Student: The target is a DUF1828 domain-containing protein from Marinospirillum sp.: MNCEDAGALLNLTCKPVTDGLVFLQSPLSLAFDGSGLGAYVQELGNERYRISDNANTLFAAQTFGMASNAKRADQLQQIARSCKVELSDHGELFTVCKAEELPWFLARFMDAMTRIGQACLPRSGQAI

The starting nanobody, numbered sequentially, is: QVQLVETGGGLVQAGGSLRLSCAASGNLSSDATMGWFRQAPGKQRELVAAITSSGSTNYADSVKGRFTISRDNTKGSVYLQMNSLKPEDTAVYYCAARARDEYGLRTVYWGRGTQVTVSS

Tutor: Every structure and every effect on binding here is a computational prediction, not a measurement.

Student: The first trial pairs p.Arg98Asp with p.Leu105Ala in the binder's CDR3. What do the old residues touch?

Tutor: Arg98 forms a salt bridge with target Asp33, hydrogen-bonds to Asn56 and rests on Phe59, while Leu105 meets target Phe23. The pair is predicted to bind worse, with no reliable placement. Aspartate may repel Asp33 and alanine offers less hydrophobic surface, but their effects can't be separated.

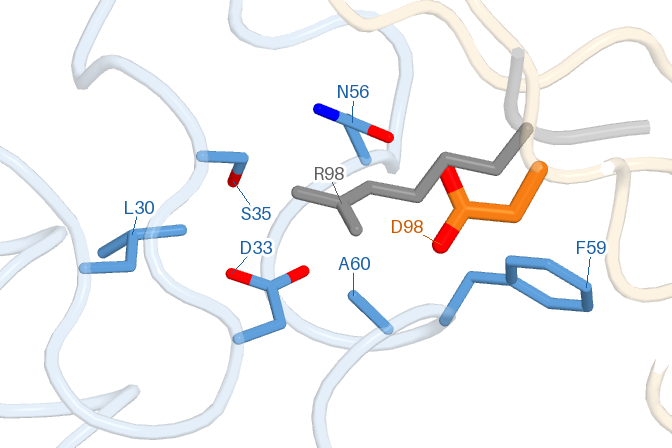
The p.Arg98Asp swap near target Asp33, Asn56 and Phe59, with the old side chain gray, the new one orange and target residues blue. In every panel, a dashed line is a polar contact in that particular model; a bond that most other predictions lack is treated as absent in the text.

Student: What about p.Thr33Leu in CDR1?

Tutor: Binder Thr33 lies against target Thr63. The variant is predicted to bind worse, and its pose is uncertain. Leucine may be too long for the spot.

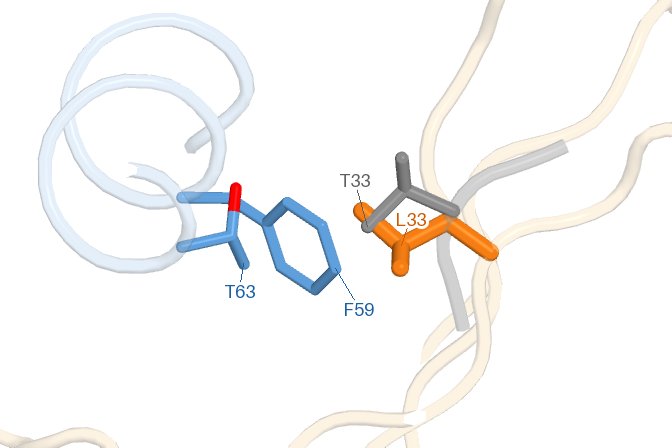
The p.Thr33Leu swap beside target Phe59 and Thr63.

Student: And p.Ala96Phe, at the base of CDR3?

Tutor: Ala96 touches target Phe59. Predicted binding is far worse, and no convincing complex emerges. Binder Phe37, Val108 and Trp110 already surround Phe59, probably leaving no room for another ring.

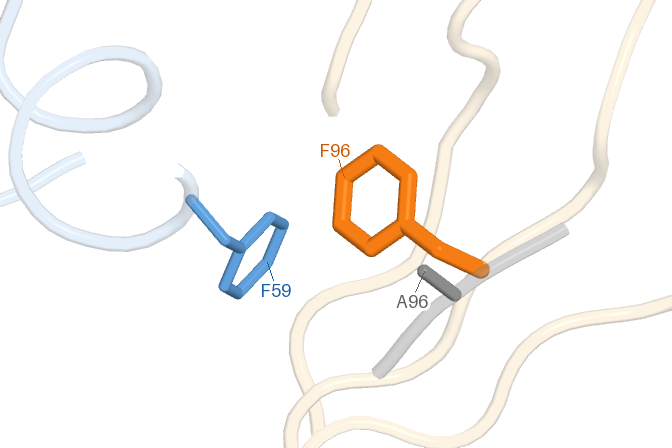
The p.Ala96Phe swap next to target Phe59.

Student: How does p.Ala96Gly fare together with p.Glu102Arg?

Tutor: Ala96 has its Phe59 contact, while Glu102, also in CDR3, has no lasting partner. This design is predicted to bind better and becomes the parent, the design later swaps build on. Gly96 only grazes Phe59, Arg102 finds no stable partner either, and binder Gln44 gains a hydrogen bond to the target's Asp89 backbone. Extra room or altered charge could help, but neither swap can be credited alone.

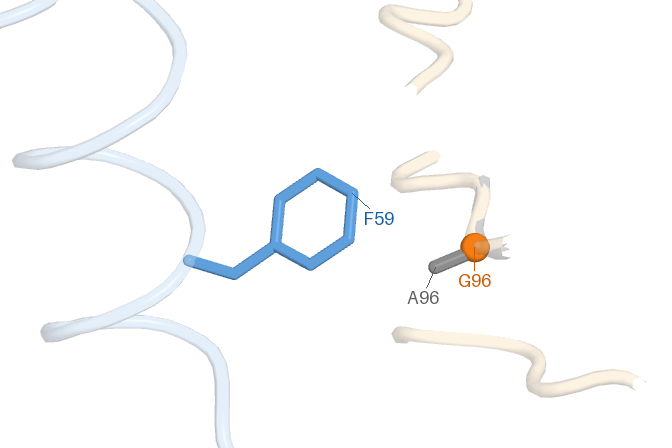
The p.Ala96Gly swap near target Phe59, with the old binder laid onto the new pose.

Student: What happens with p.Gly96Tyr?

Tutor: The parent's glycine hardly reaches target Phe59. With tyrosine, the nanobody is predicted to bind far worse and lacks a dependable pose. Crowding is again the likely cause.

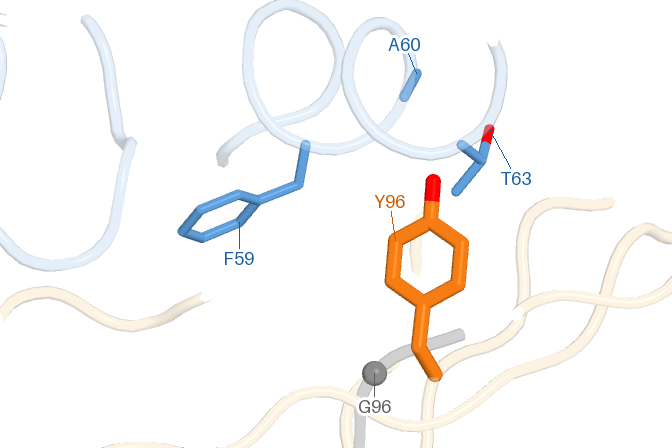
The p.Gly96Tyr swap by target Phe59, Ala60 and Thr63.

Student: What does p.Val108Thr do in CDR3?

Tutor: Val108 nestles against target Ala55, Asn56 and Phe59. The variant is predicted to bind far worse. Thr108 hydrogen-bonds to Asn56 and, through backbone, to Asn54, but drops the Ala55 contact. Binder Gln39 and Trp110 gain hydrogen bonds to target backbone, while Gln44 loses its bond. Perhaps the new bonds don't repay burying a hydroxyl where a methyl sat.

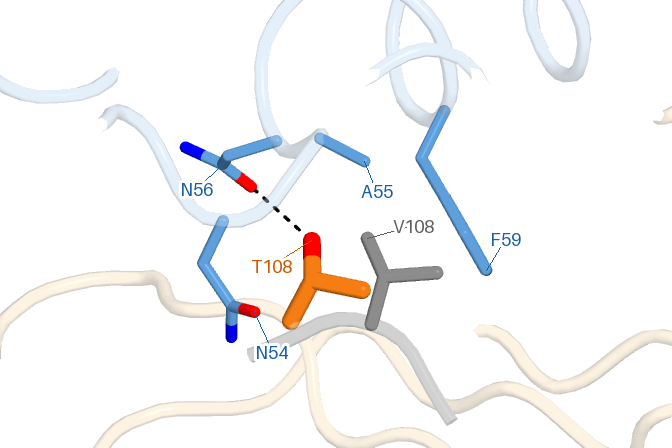
The p.Val108Thr swap among target Asn54, Ala55, Asn56 and Phe59.

Student: Suppose p.Thr33Val comes with p.Arg98Met?

Tutor: Binder Thr33 contacts target Thr63, and Arg98 engages target Asp33, Asn56, Phe59 and Ala60. Together the swaps are predicted to bind far worse, with no clear docking position. Methionine cannot form the salt bridge and valine lacks threonine's hydroxyl, so either could contribute.

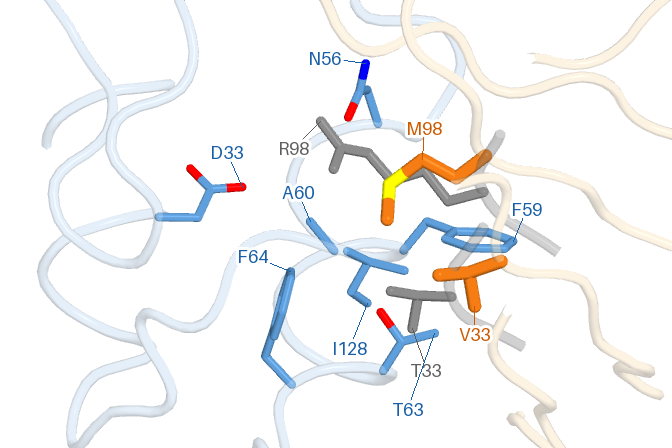
The p.Arg98Met and p.Thr33Val swaps near target Asp33, Asn56, Phe59 and Thr63.

Student: And p.Arg98Tyr by itself?

Tutor: It replaces the same arginine, with its salt bridge to target Asp33 and hydrogen bond to Asn56. The prediction is far worse binding and an unresolved pose. A ring might lie against Phe59, but it supplies no positive charge, which Asp33 seems to need.

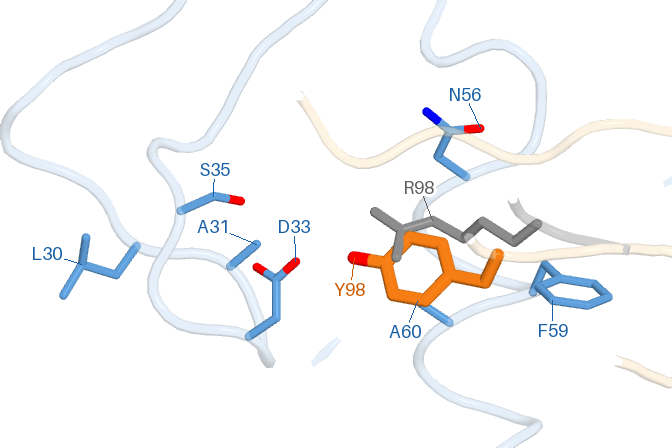
The p.Arg98Tyr swap facing target Asp33, Ser35, Asn56 and Phe59.

Student: Where does p.Gly96Trp lead?

Tutor: Gly96 just brushes target Phe59. Tryptophan there is predicted to bind far worse, without a trustworthy structure. All three aromatics tried here fare alike, which suggests very little space.

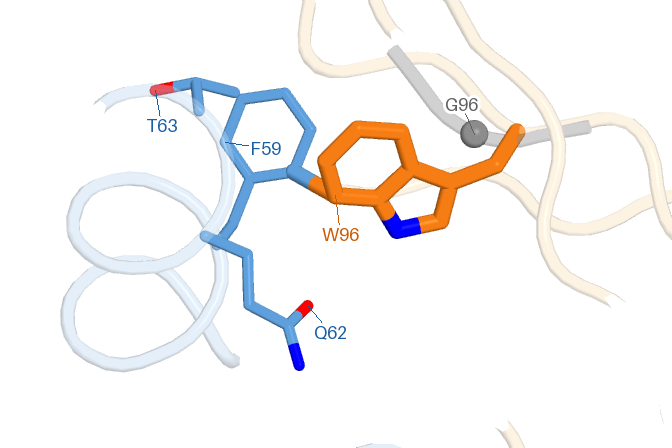
The p.Gly96Trp swap near target Phe59, Gln62 and Thr63.

Student: How about p.Thr107Phe in CDR3?

Tutor: Thr107 makes only glancing contact with target Tyr40, Asn54 and Asn56. The variant is predicted to bind better and is the new parent. Phe107 settles against Tyr40 and Asn54, and binder Leu47 picks up target Thr63. The ring probably covers surface that threonine could scarcely reach.

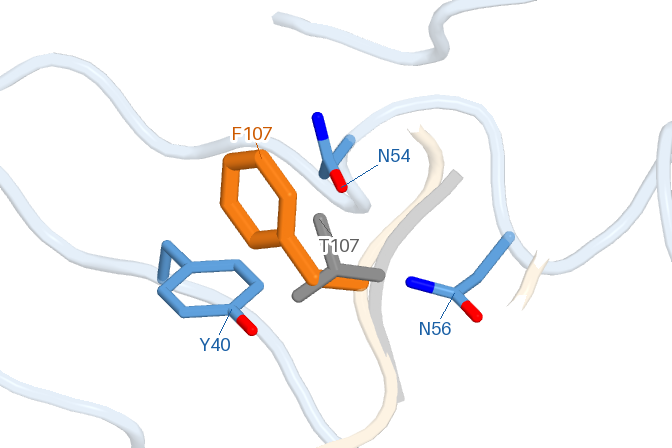
The p.Thr107Phe swap beside target Tyr40, Asn54 and Asn56.

Student: What does p.Ala50His change in CDR2?

Tutor: Ala50 sits against target Thr63. Predicted binding becomes far worse. His50 keeps that contact and hydrogen-bonds to the Thr63 backbone, and binder Gln39 gains a bond to the Asp89 backbone. However, binder Leu47 loses Thr63, and Gln44 and Asn58 lose their bonds to the backbone of target Asp89 and Gln62. The larger side chain may push its neighbours out of position.

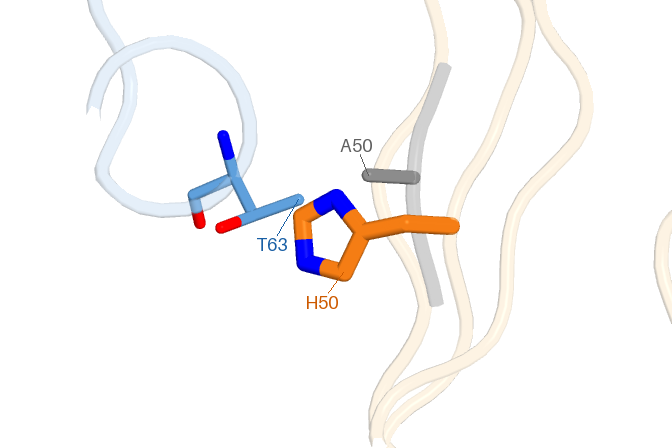
The p.Ala50His swap against target Thr63.

Student: What if p.Arg98Tyr is combined with p.Leu105Val?

Tutor: In this parent, Arg98 also hydrogen-bonds to target Ser35, and Leu105 contacts target Lys15, Phe23 and Tyr40. The combination is predicted to bind far worse, with no credible binding mode. Tyr98 alone does the same to the earlier parent, so this says little about valine.

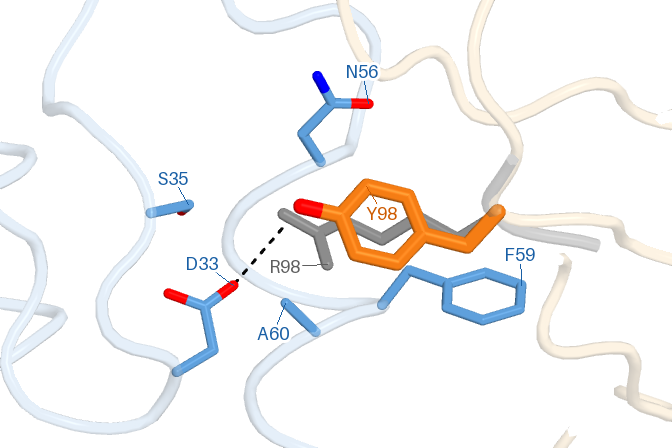
The p.Arg98Tyr swap near target Asp33, Ser35, Asn56 and Phe59.

Student: And p.Thr33His?

Tutor: Binder Thr33 still rests on target Thr63. This variant is predicted to bind far worse. His33 reaches both Thr63 and Phe64, but binder Leu47 loses Thr63, and Gln44 and Tyr103 lose their bonds to the backbone of target Asp89 and Val17. As with leucine, bulk may be the trouble, here apparently shifting the whole fit.

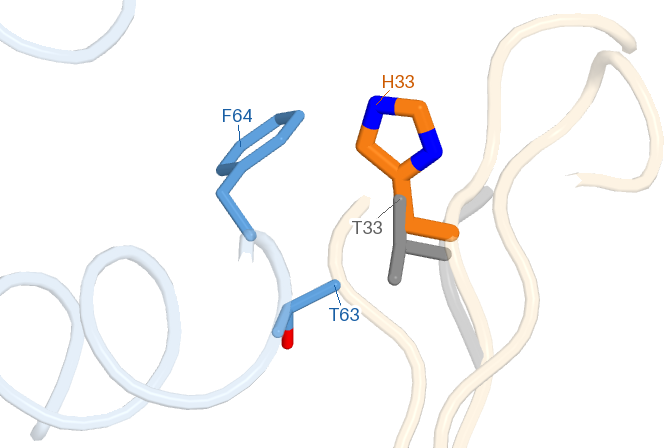
The p.Thr33His swap by target Thr63 and Phe64.

Student: What comes of p.Arg98Thr?

Tutor: Arg98 links target Asp33, Ser35 and Asn56 while lying across Phe59 and Ala60. With threonine, the design is predicted to bind far worse and has no well-defined pose. A short, neutral side chain presumably cannot span that network.

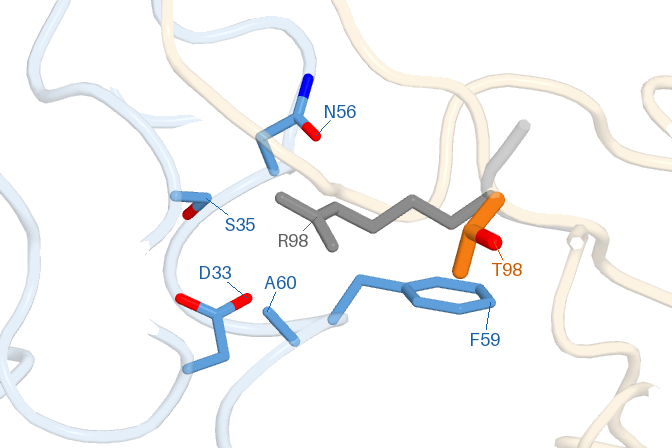
The p.Arg98Thr swap near target Asp33, Ser35 and Asn56, with the variant laid onto the earlier design's pose.

Student: How do p.Leu105Phe and p.Arg106Tyr do together in CDR3?

Tutor: Leu105 touches target Lys15, Phe23 and Tyr40, and Arg106 makes backbone hydrogen bonds with Tyr40 and Asn56. Predicted binding is about the same, so the parent stays. Both positions lose Tyr40 but keep their other partners. Tyr106 adds target Ser35, and binder Gln39 bonds to the Asp89 backbone. Gains and losses may cancel.

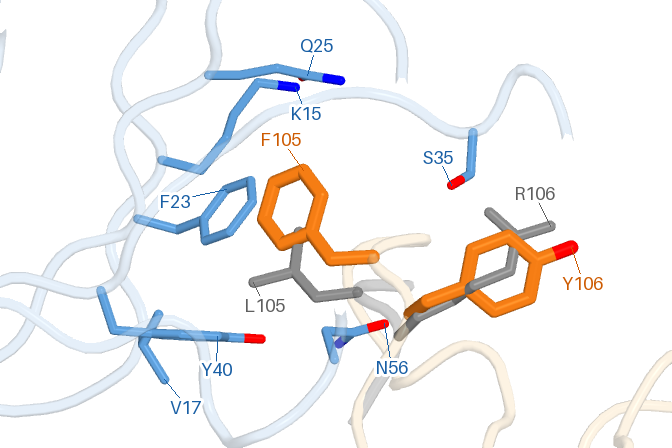
The p.Leu105Phe and p.Arg106Tyr swaps among target Lys15, Phe23, Ser35, Tyr40 and Asn56.

Student: And p.Asp101Asn, also in CDR3?

Tutor: Asp101 only skims target Tyr40. The variant is predicted to bind better and becomes the parent. Asn101 touches Tyr40 just as lightly, so the contacts don't explain the gain.

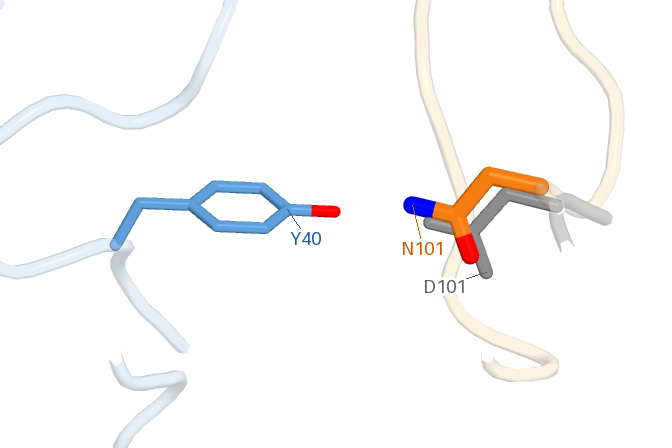
The p.Asp101Asn swap near target Tyr40.

Student: Which design is best overall?

Tutor: That one, carrying p.Ala96Gly, p.Asp101Asn, p.Glu102Arg and p.Thr107Phe. It is predicted to bind far better than the start, with a confidently modelled interface. Its sequence is: QVQLVETGGGLVQAGGSLRLSCAASGNLSSDATMGWFRQAPGKQRELVAAITSSGSTNYADSVKGRFTISRDNTKGSVYLQMNSLKPEDTAVYYCGARARNRYGLRFVYWGRGTQVTVSS

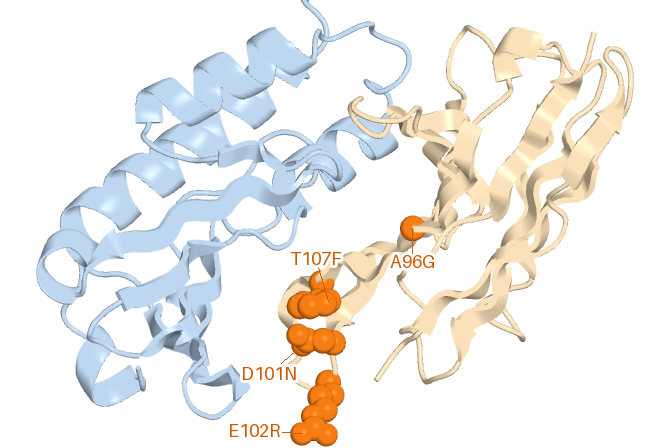
The final complex, with the target pale blue, the binder pale orange and the side chains that differ from the start as orange spheres.

Student: So what does this target want from a binder?

Tutor: The predictions favor arginine at binder position 98, reaching target Asp33, Ser35 and Asn56. They favor a nonpolar surround for target Phe59, made by Phe37, Val108 and Trp110, with a tiny residue at 96. An aromatic at 107 suits target Tyr40 and Asn54, while compact Thr33 and Ala50 suit target Thr63. Asparagine is preferred to aspartate at 101, and 105 and 106 tolerate aromatics when swapped together.

Binder Gln39, Gln44 and Arg45 hold the target's Asp89 loop, and Tyr103 holds Val17, though none is swapped here. The predictions argue against replacing Arg98, putting rings at 96, adding bulk at 33 or 50, or making 108 polar, even when the swap brings a new hydrogen bond.